A tyrosine on one of the target's helices sits at the heart of this site, with lysines and arginines on either side of it. The target is an archaeal transcriptional regulator of the ArsR family, and the sequence used may be a single domain of it.

Target sequence: MEFPESALIRQEHIVRDLQFPSEVKHTRRSLVRWVALSLGLISPKESRQLLLDIMEALFWFHFCKEEPDIHALLAKIGEIRGEAGVNPKAVRYHLLQLKKAEIIECRKRKYRFCLPPMQEDADLAAALEYAYMKNAKNAFEKIRVALQSLARTY

The starting design was a 90-residue minibinder: MSKELKEYIENIQSDLEILEEQGGIIKGLDDDGFELSFSDMKFEIISEVQDIVNDDDLSEDDRKLAKEIIEYFKGDVSIESSKEFIEERS

Co-folded model of the target and the binder:
Amino acid sequence: MEFPESALIRQEHIVRDLQFPSEVKHTRRSLVRWVALSLGLISPKESRQLLLDIMEALFWFHFCKEEPDIHALLAKIGEIRGEAGVNPKAVRYHLLQLKKAEIIECRKRKYRFCLPPMQEDADLAAALEYAYMKNAKNAFEKIRVALQSLARTY
Amino acid sequence: MSKELKEYIENIQSDLEILEEQGGIIKGLDDDGFELSFSDMKFEIISEVQDIVNDDDLSEDDRKLAKEIIEYFKGDVSIESSKEFIEERS
Repeated sequence: MEFPESALIRQEHIVRDLQFPSEVKHTRRSLVRWVALSLGLISPKESRQLLLDIMEALFWFHFCKEEPDIHALLAKIGEIRGEAGVNPKAVRYHLLQLKKAEIIECRKRKYRFCLPPMQEDADLAAALEYAYMKNAKNAFEKIRVALQSLARTY
Repeated sequence: MSKELKEYIENIQSDLEILEEQGGIIKGLDDDGFELSFSDMKFEIISEVQDIVNDDDLSEDDRKLAKEIIEYFKGDVSIESSKEFIEERS
């Protein structure tokens, strides 16, 4: 059953409060998985690898202070995936979903993580926090109005 | 027509054919983790064509075409009408 208000969903951001044991910190891959799971970018019940490979590549370019075009990004993802290969259509689909979520942007055919306004040198943690908190703040502004309206119905 | 815009229009044609053949959804392999609906495809077209408009030095005719494509896919259109729309402009 689908409620009528479900059609009003503009965007959904999931944040998971994960425990952070020392074992996670041992490898790049476990850290990428931990971050992706925390940001709701992957499902706890499914082990889909391509999005993780994309995130690993995006983190690589960010920490190298580079902004890849699609060709550089596909090449890096291919390097990470090895013989599994790269489906460019699937990569573009996931990049589009990340753009929809306002986590990344594409300017002049170069991809980068969105930064907070007036903070061009913000680190990645600040950028990700801004993206998620902005959307949560926007939602709660509407929830406040809705609760005020709801109170009037009593 | 600019090379980027022409190539993207051809990609739209191809994707619409696949979408129709597969019953309104394009799926990748399980590992890929993607499932592209027509609604997703419309959003992709709008986003990618807007990027072309923003990033490329388009002629006036190409700029008008790109904006026409964007406005068309913002509307409530069907897969069938979209195939005709794109074919007429390819």

All structures and binding effects described here were computed, and none was tested by experiment.

In the starting model, the binder's Phe34 and Leu36 lay against that tyrosine, Tyr93, while its Phe43 and Glu44 met the target's Leu96. Binder aspartates formed salt bridges with the target's Arg81, Lys89, Lys99, Lys100 and Arg109. Each trial was made on the best design so far, called the working design, and compared with it.

Trial 1, Gly33Asn/Leu36Phe, was predicted to bind about as well as the start. In a binder loop, Gly33 had made a backbone hydrogen bond to the target's His94, whereas asparagine found no lasting partner. The neighboring Asp32 also lost its contacts with the target's Asn87, Ala90 and His94. On the second strand, phenylalanine rested against Tyr93 as leucine had. Either those loop contacts mattered little or the two mutations offset each other. Neither was kept.

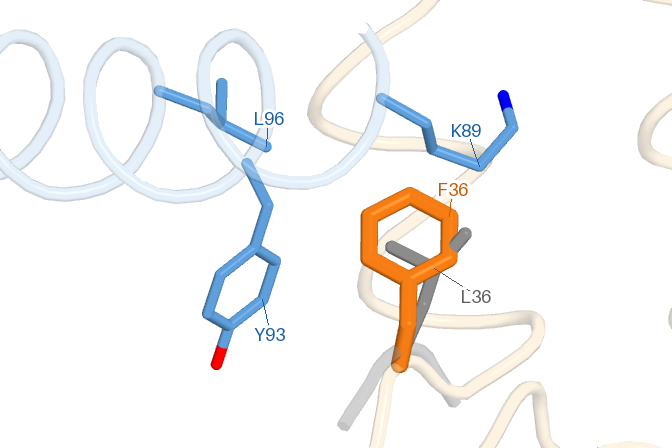
Leu36Phe is shown with the old side chain in gray, the new one in orange, and the target's Lys89, Tyr93 and Leu96 in blue. Dashes in these pictures mark polar contacts in a single prediction; the text follows the consensus of the predictions, so the two can differ.

Trial 2 introduced Asp32Thr/Phe34Tyr and was predicted to bind worse. In the same loop, Asp32 had touched the target's Leu50 and Ala90 and hydrogen-bonded to Asn87 and His94, while Phe34 had lain against Lys89, Ala90 and Tyr93. The variant could not be placed reliably on the target, so its new contacts were unknown and neither mutation could be singled out. The start remained the working design.

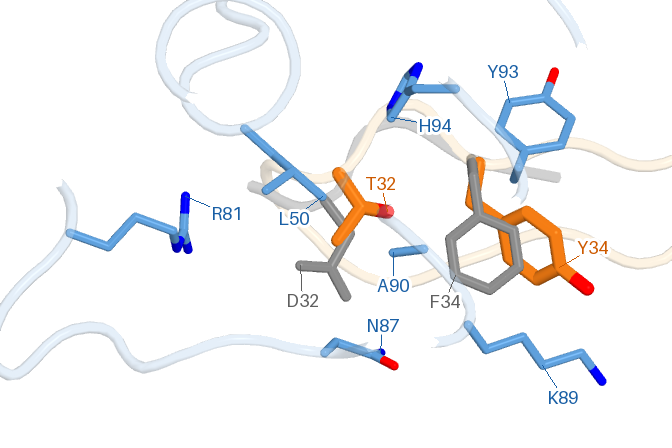
Asp32Thr/Phe34Tyr is shown with target residues including Leu50, Asn87, Ala90, Tyr93 and His94.

In trial 3, Asp15Thr/Glu35Asp was predicted to destabilize the complex. Asp15, on the binder's first helix, had formed a salt bridge with the target's Lys89, while Glu35 on the second strand had only grazed Tyr93. Losing the charge at position 15 was a plausible cause, but the mutations came together and the modeled arrangement was too uncertain to confirm it. Both were dropped.

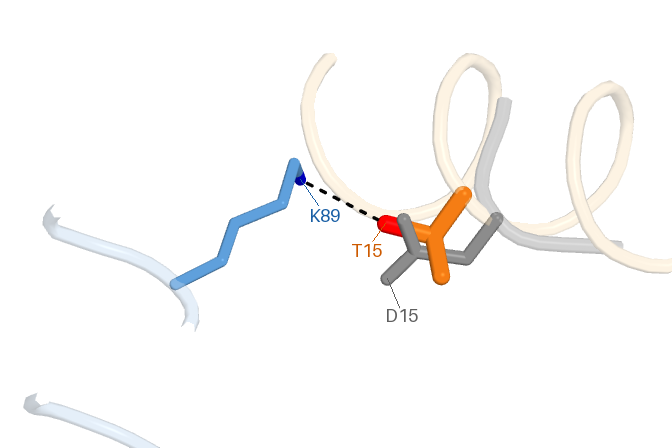
Asp15Thr is shown with the target's Lys89.

With Glu44Val/Ile70Val, trial 4 was predicted to bind far better. On the second helix, Glu44 had contacted only the target's Leu96, but valine lay against Arg92, Tyr93 and Leu96 together. A compact nonpolar side chain probably suited this patch, formed by a ring, a leucine and the hydrocarbon stem of an arginine. Position 70, on the third helix, had no stable target contact before or after, so Val44 was the likelier contributor, although this trial did not separate them.

The binder also shifted on the target. Its Glu7 and Ser14 gained hydrogen bonds to His71 and Lys89 respectively, and its Ile26 met Lys89, while its Asp31 lost Arg81 and its Asp32 lost Asn87 and Ala90. Both mutations entered the working design.

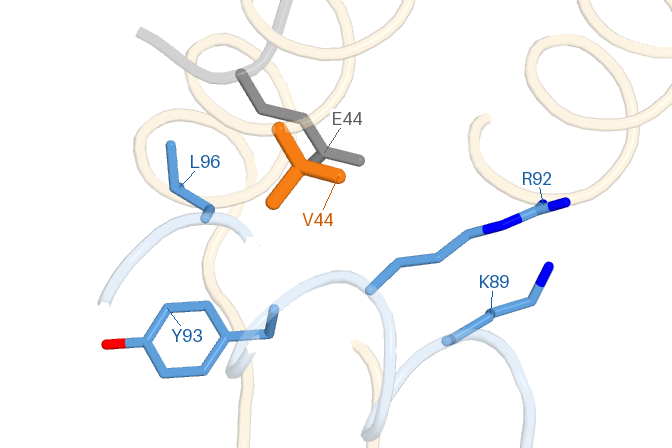
Glu44Val is shown with the target's Lys89, Arg92, Tyr93 and Leu96.

Leu36Ile, in trial 5, was predicted to destabilize the complex greatly. Isoleucine still touched the target's Tyr93, and the binder's Asp30 gained a contact with Leu50. However, hydrogen bonds from the binder's Glu7, Ser14 and Ser47 to the target's His71, Lys89 and Lys99 were lost. Branching closer to the backbone may have altered how the strand sat against the tyrosine, though the local contact alone did not explain so large an effect. Leucine stayed.

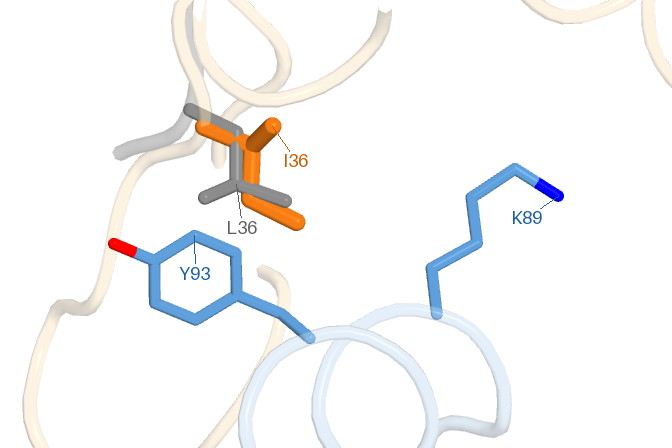
Leu36Ile is shown with the target's Lys89 and Tyr93.

Trial 6 made Leu36Tyr, which was predicted to bind far worse. The new ring lost leucine's contact with the target's Tyr93 and only brushed Lys89. The binder's Asp31 regained its salt bridge with Arg81, but its Glu7 and Ser14 lost their hydrogen bonds and its Asp55 no longer rested on Lys108. Phenylalanine had been tolerated in trial 1, albeit in another background, so the polar hydroxyl may have mattered more than the ring. The mutation was set aside.

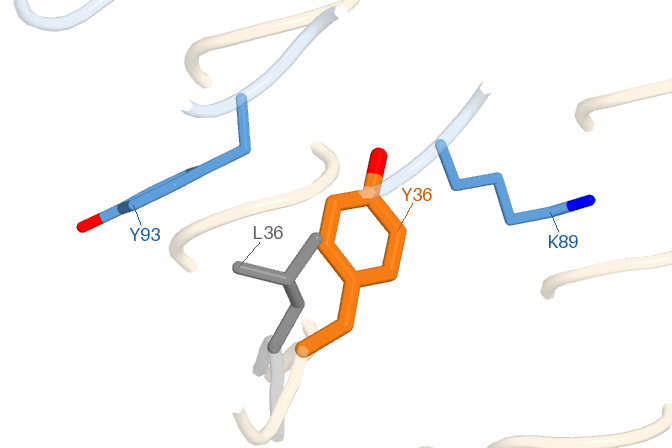
Leu36Tyr is shown with the target's Lys89 and Tyr93.

For Asp15Tyr, trial 7, the prediction was much worse binding. Tyrosine lay against the target's Lys89 where aspartate had formed a salt bridge, and no other contacts changed. This suggested that the position needed a negative charge and that simply touching the lysine was insufficient, a reading consistent with the threonine in trial 3. The working design retained Asp15.

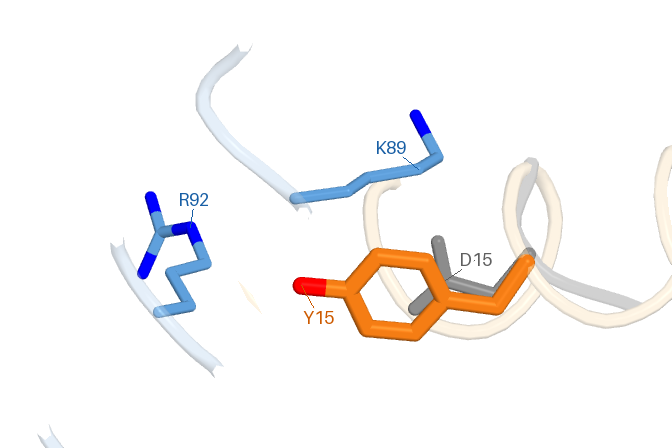
Asp15Tyr is shown with the target's Lys89 and Arg92.

Trial 8, Val44Ser, was predicted to destabilize the complex severely. Serine kept the contact with the target's Leu96 but gave up Arg92 and Tyr93. The binder moved, bringing its Asp15 and Leu29 to Tyr93 while its Glu7, Ile26 and Asp40 lost contacts. This single mutation showed that valine itself mattered in the model, probably because it covered a nonpolar patch that neither serine nor glutamate could fill. Val44 was kept.

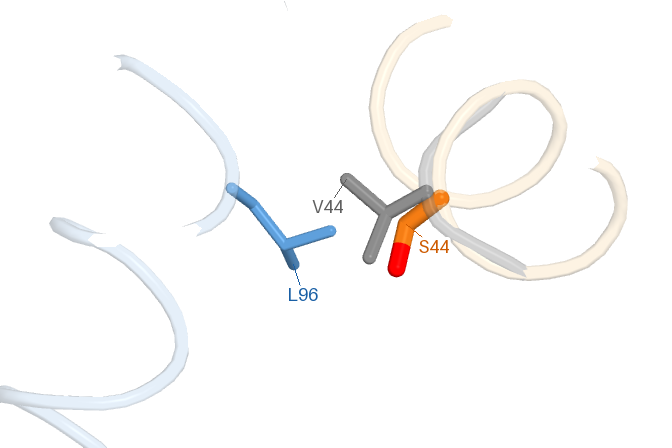
Val44Ser is shown with the target's Leu96, with the old binder laid onto the new pose.

Trial 9 combined Ser14Glu/Leu36Glu and was predicted to bind far worse. On the first helix, Glu14 replaced serine's hydrogen bond to the target's Lys89 with a salt bridge. Glu36 made no persistent contact where leucine had met Tyr93, and the binder's Ile26 came away from Lys89. The loss of nonpolar contact with the tyrosine seemed the likelier cause, though the pairing left that open. Neither mutation was carried forward.

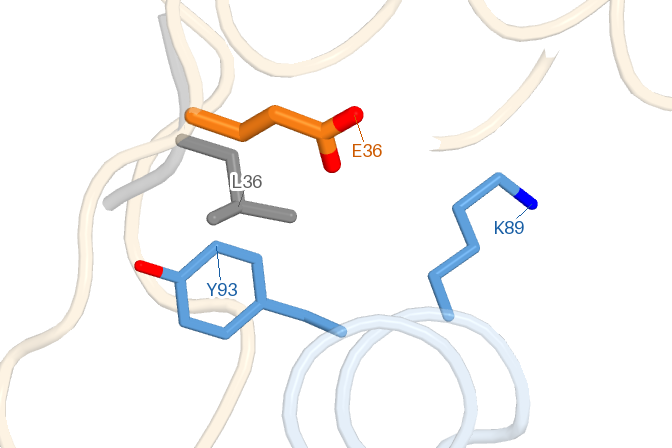
Leu36Glu is shown with the target's Lys89 and Tyr93.

In trial 10, Ile18Asp was predicted to stabilize the complex. Isoleucine on the first helix had leaned against the target's Lys89, and aspartate formed a salt bridge with it instead. The binder's Ser14 added a backbone hydrogen bond to the same lysine, while its Glu4 lost a salt bridge with Arg109. A second carboxylate, one helical turn from Asp15, probably complemented the lysine's charge better than a hydrocarbon could. Asp18 joined the working design.

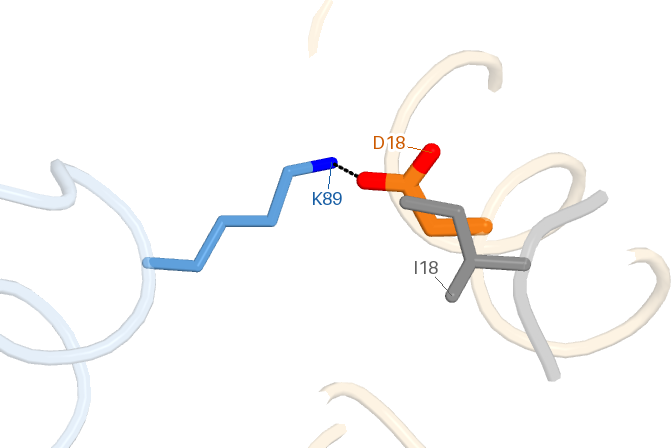
Ile18Asp is shown with the target's Lys89.

Asp51Trp, in trial 11, was predicted to bind much worse. On the second helix, aspartate had formed a salt bridge with the target's Lys99 and touched Cys106. Tryptophan touched both but could not pair with the charge. The binder's Ser47 also lost its hydrogen bonds to Lys99, and its Ser14 lost the backbone bond to Lys89. Added bulk apparently could not replace the polar network around Lys99, and Asp51 stayed.

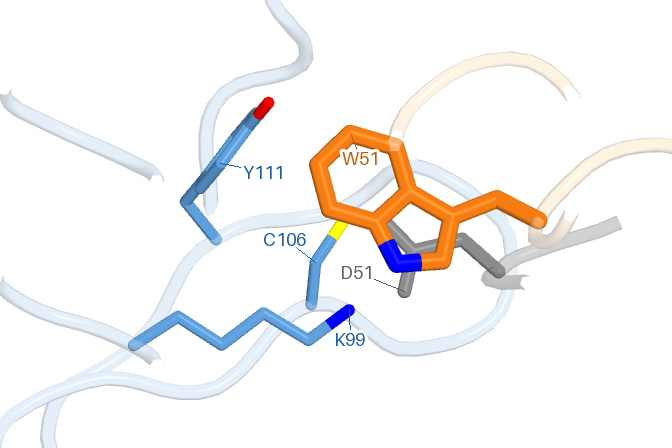
Asp51Trp is shown with the target's Lys99, Cys106 and Tyr111.

Trial 12 introduced Val44Trp/Asp57Trp, which was predicted to destabilize the complex strongly. Trp44 reached the target's Arg92 and Leu96 but, unlike valine, missed Tyr93. In a binder loop, Asp57 had lain against the target's Lys108 and formed a salt bridge with it, whereas Trp57 held no regular contact. Among other changes, the binder's Phe43 gained Leu96 and its Glu48 no longer lay along Arg92. A poor fit at 44, the lost charge at 57, or both could have been responsible. The pair was discarded.

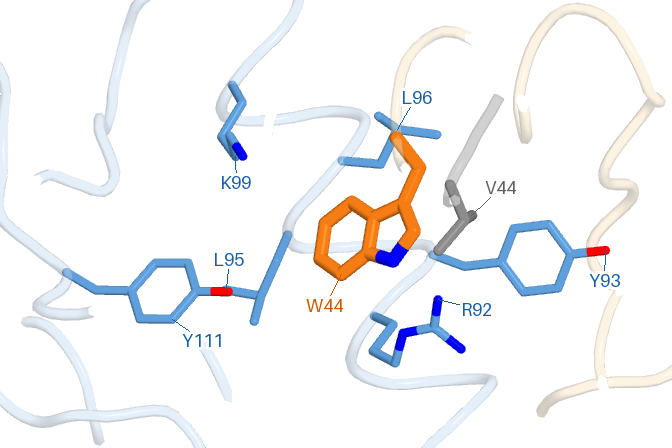
Val44Trp is shown with target residues including Arg92, Tyr93, Leu96 and Lys99.

With Phe34Tyr/Ile52Trp, trial 13 was predicted to bind worse. Tyr34 kept phenylalanine's contact with the target's Tyr93 but lost Ala90. On the second helix, Trp52 settled against the target's Arg109, which isoleucine had scarcely reached. The binder shifted, gaining contacts along the target's Arg107 to Arg109 and losing others at His71, Asn87 and Lys89. Phe34Tyr had now appeared in two unfavorable pairs, which cast suspicion on the hydroxyl without isolating it. The working design was unchanged.

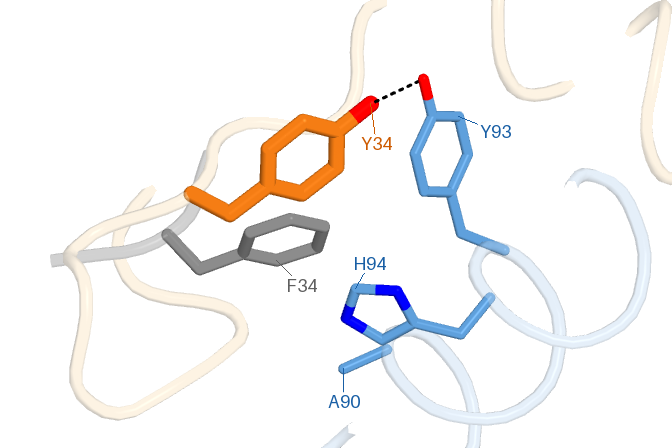
Phe34Tyr is shown with the target's Ala90, Tyr93 and His94.

Trial 14, Ser14Glu alone, left predicted binding about the same. Glutamate exchanged serine's hydrogen bonds to the target's Lys89 for a salt bridge, and the binder's Asp18 gained close contact with that lysine. With Asp15 and Asp18 already paired to it, another acid may have had little to add. The result also pointed to Leu36Glu as the main liability in trial 9, although that background lacked Asp18. Serine was retained.

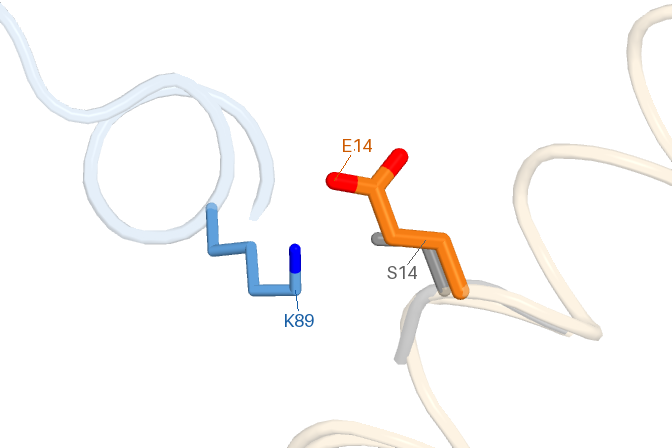
Ser14Glu is shown with the target's Lys89.

In trial 15, Lys27Glu/Leu29Lys was predicted neither to stabilize nor to destabilize the complex appreciably. Lys27, on the binder's first strand, had made a backbone hydrogen bond to the target's Asn87, and Leu29 in the following loop had rested on Val86 and Asn87. Both replacements only skimmed Asn87, suggesting that these contacts contributed little. The mutations were not adopted.

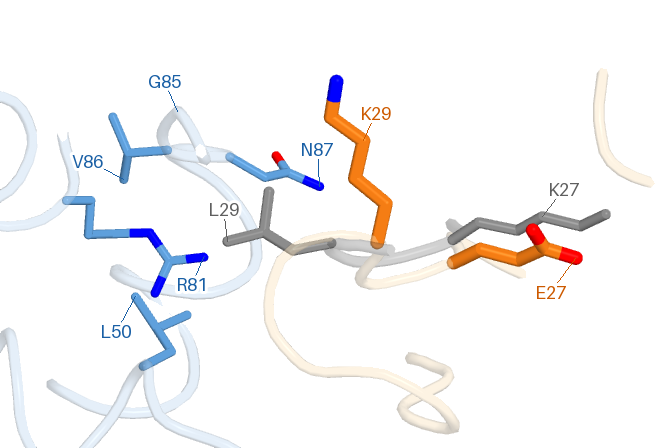
Lys27Glu/Leu29Lys is shown with target residues including Gly85, Val86 and Asn87.

The best design overall came from trial 10 and carried Ile18Asp/Glu44Val/Ile70Val. It was predicted to bind far better than the start, and its interface was modeled with confidence.

Final sequence: MSKELKEYIENIQSDLEDLEEQGGIIKGLDDDGFELSFSDMKFVIISEVQDIVNDDDLSEDDRKLAKEIVEYFKGDVSIESSKEFIEERS

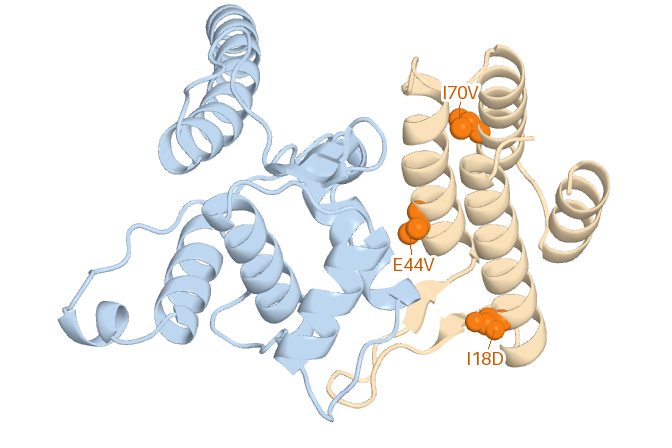
The whole final complex is shown with the target in pale blue, the binder in pale orange, and the side chains that differ from the start as orange spheres.

The predictions favored a closely fitted nonpolar center flanked by acids. At the center, binder position 44 did best as a compact valine against the target's Arg92, Tyr93 and Leu96, with the binder's Leu36 and Phe34 also covering Tyr93. On one flank, the target's Lys89 was best served by aspartates at binder positions 15 and 18, with either serine or glutamate at 14. On the other, the binder's Asp51 and Ser47 held Lys99. The binder's Glu48 paired with Arg92, and its aspartates at 55 to 57 with Lys108 and Arg109, though none of those was tested alone. Binder positions 27, 29 and 33 appeared more forgiving.

The models argued against trading the acids at 15 or 51 for aromatic rings, against serine at 44, and against tyrosine or even isoleucine at 36. On the less direct evidence of paired mutations, they also disfavored glutamate at 36 or 44, tryptophan at 44 or 57, and tyrosine at 34.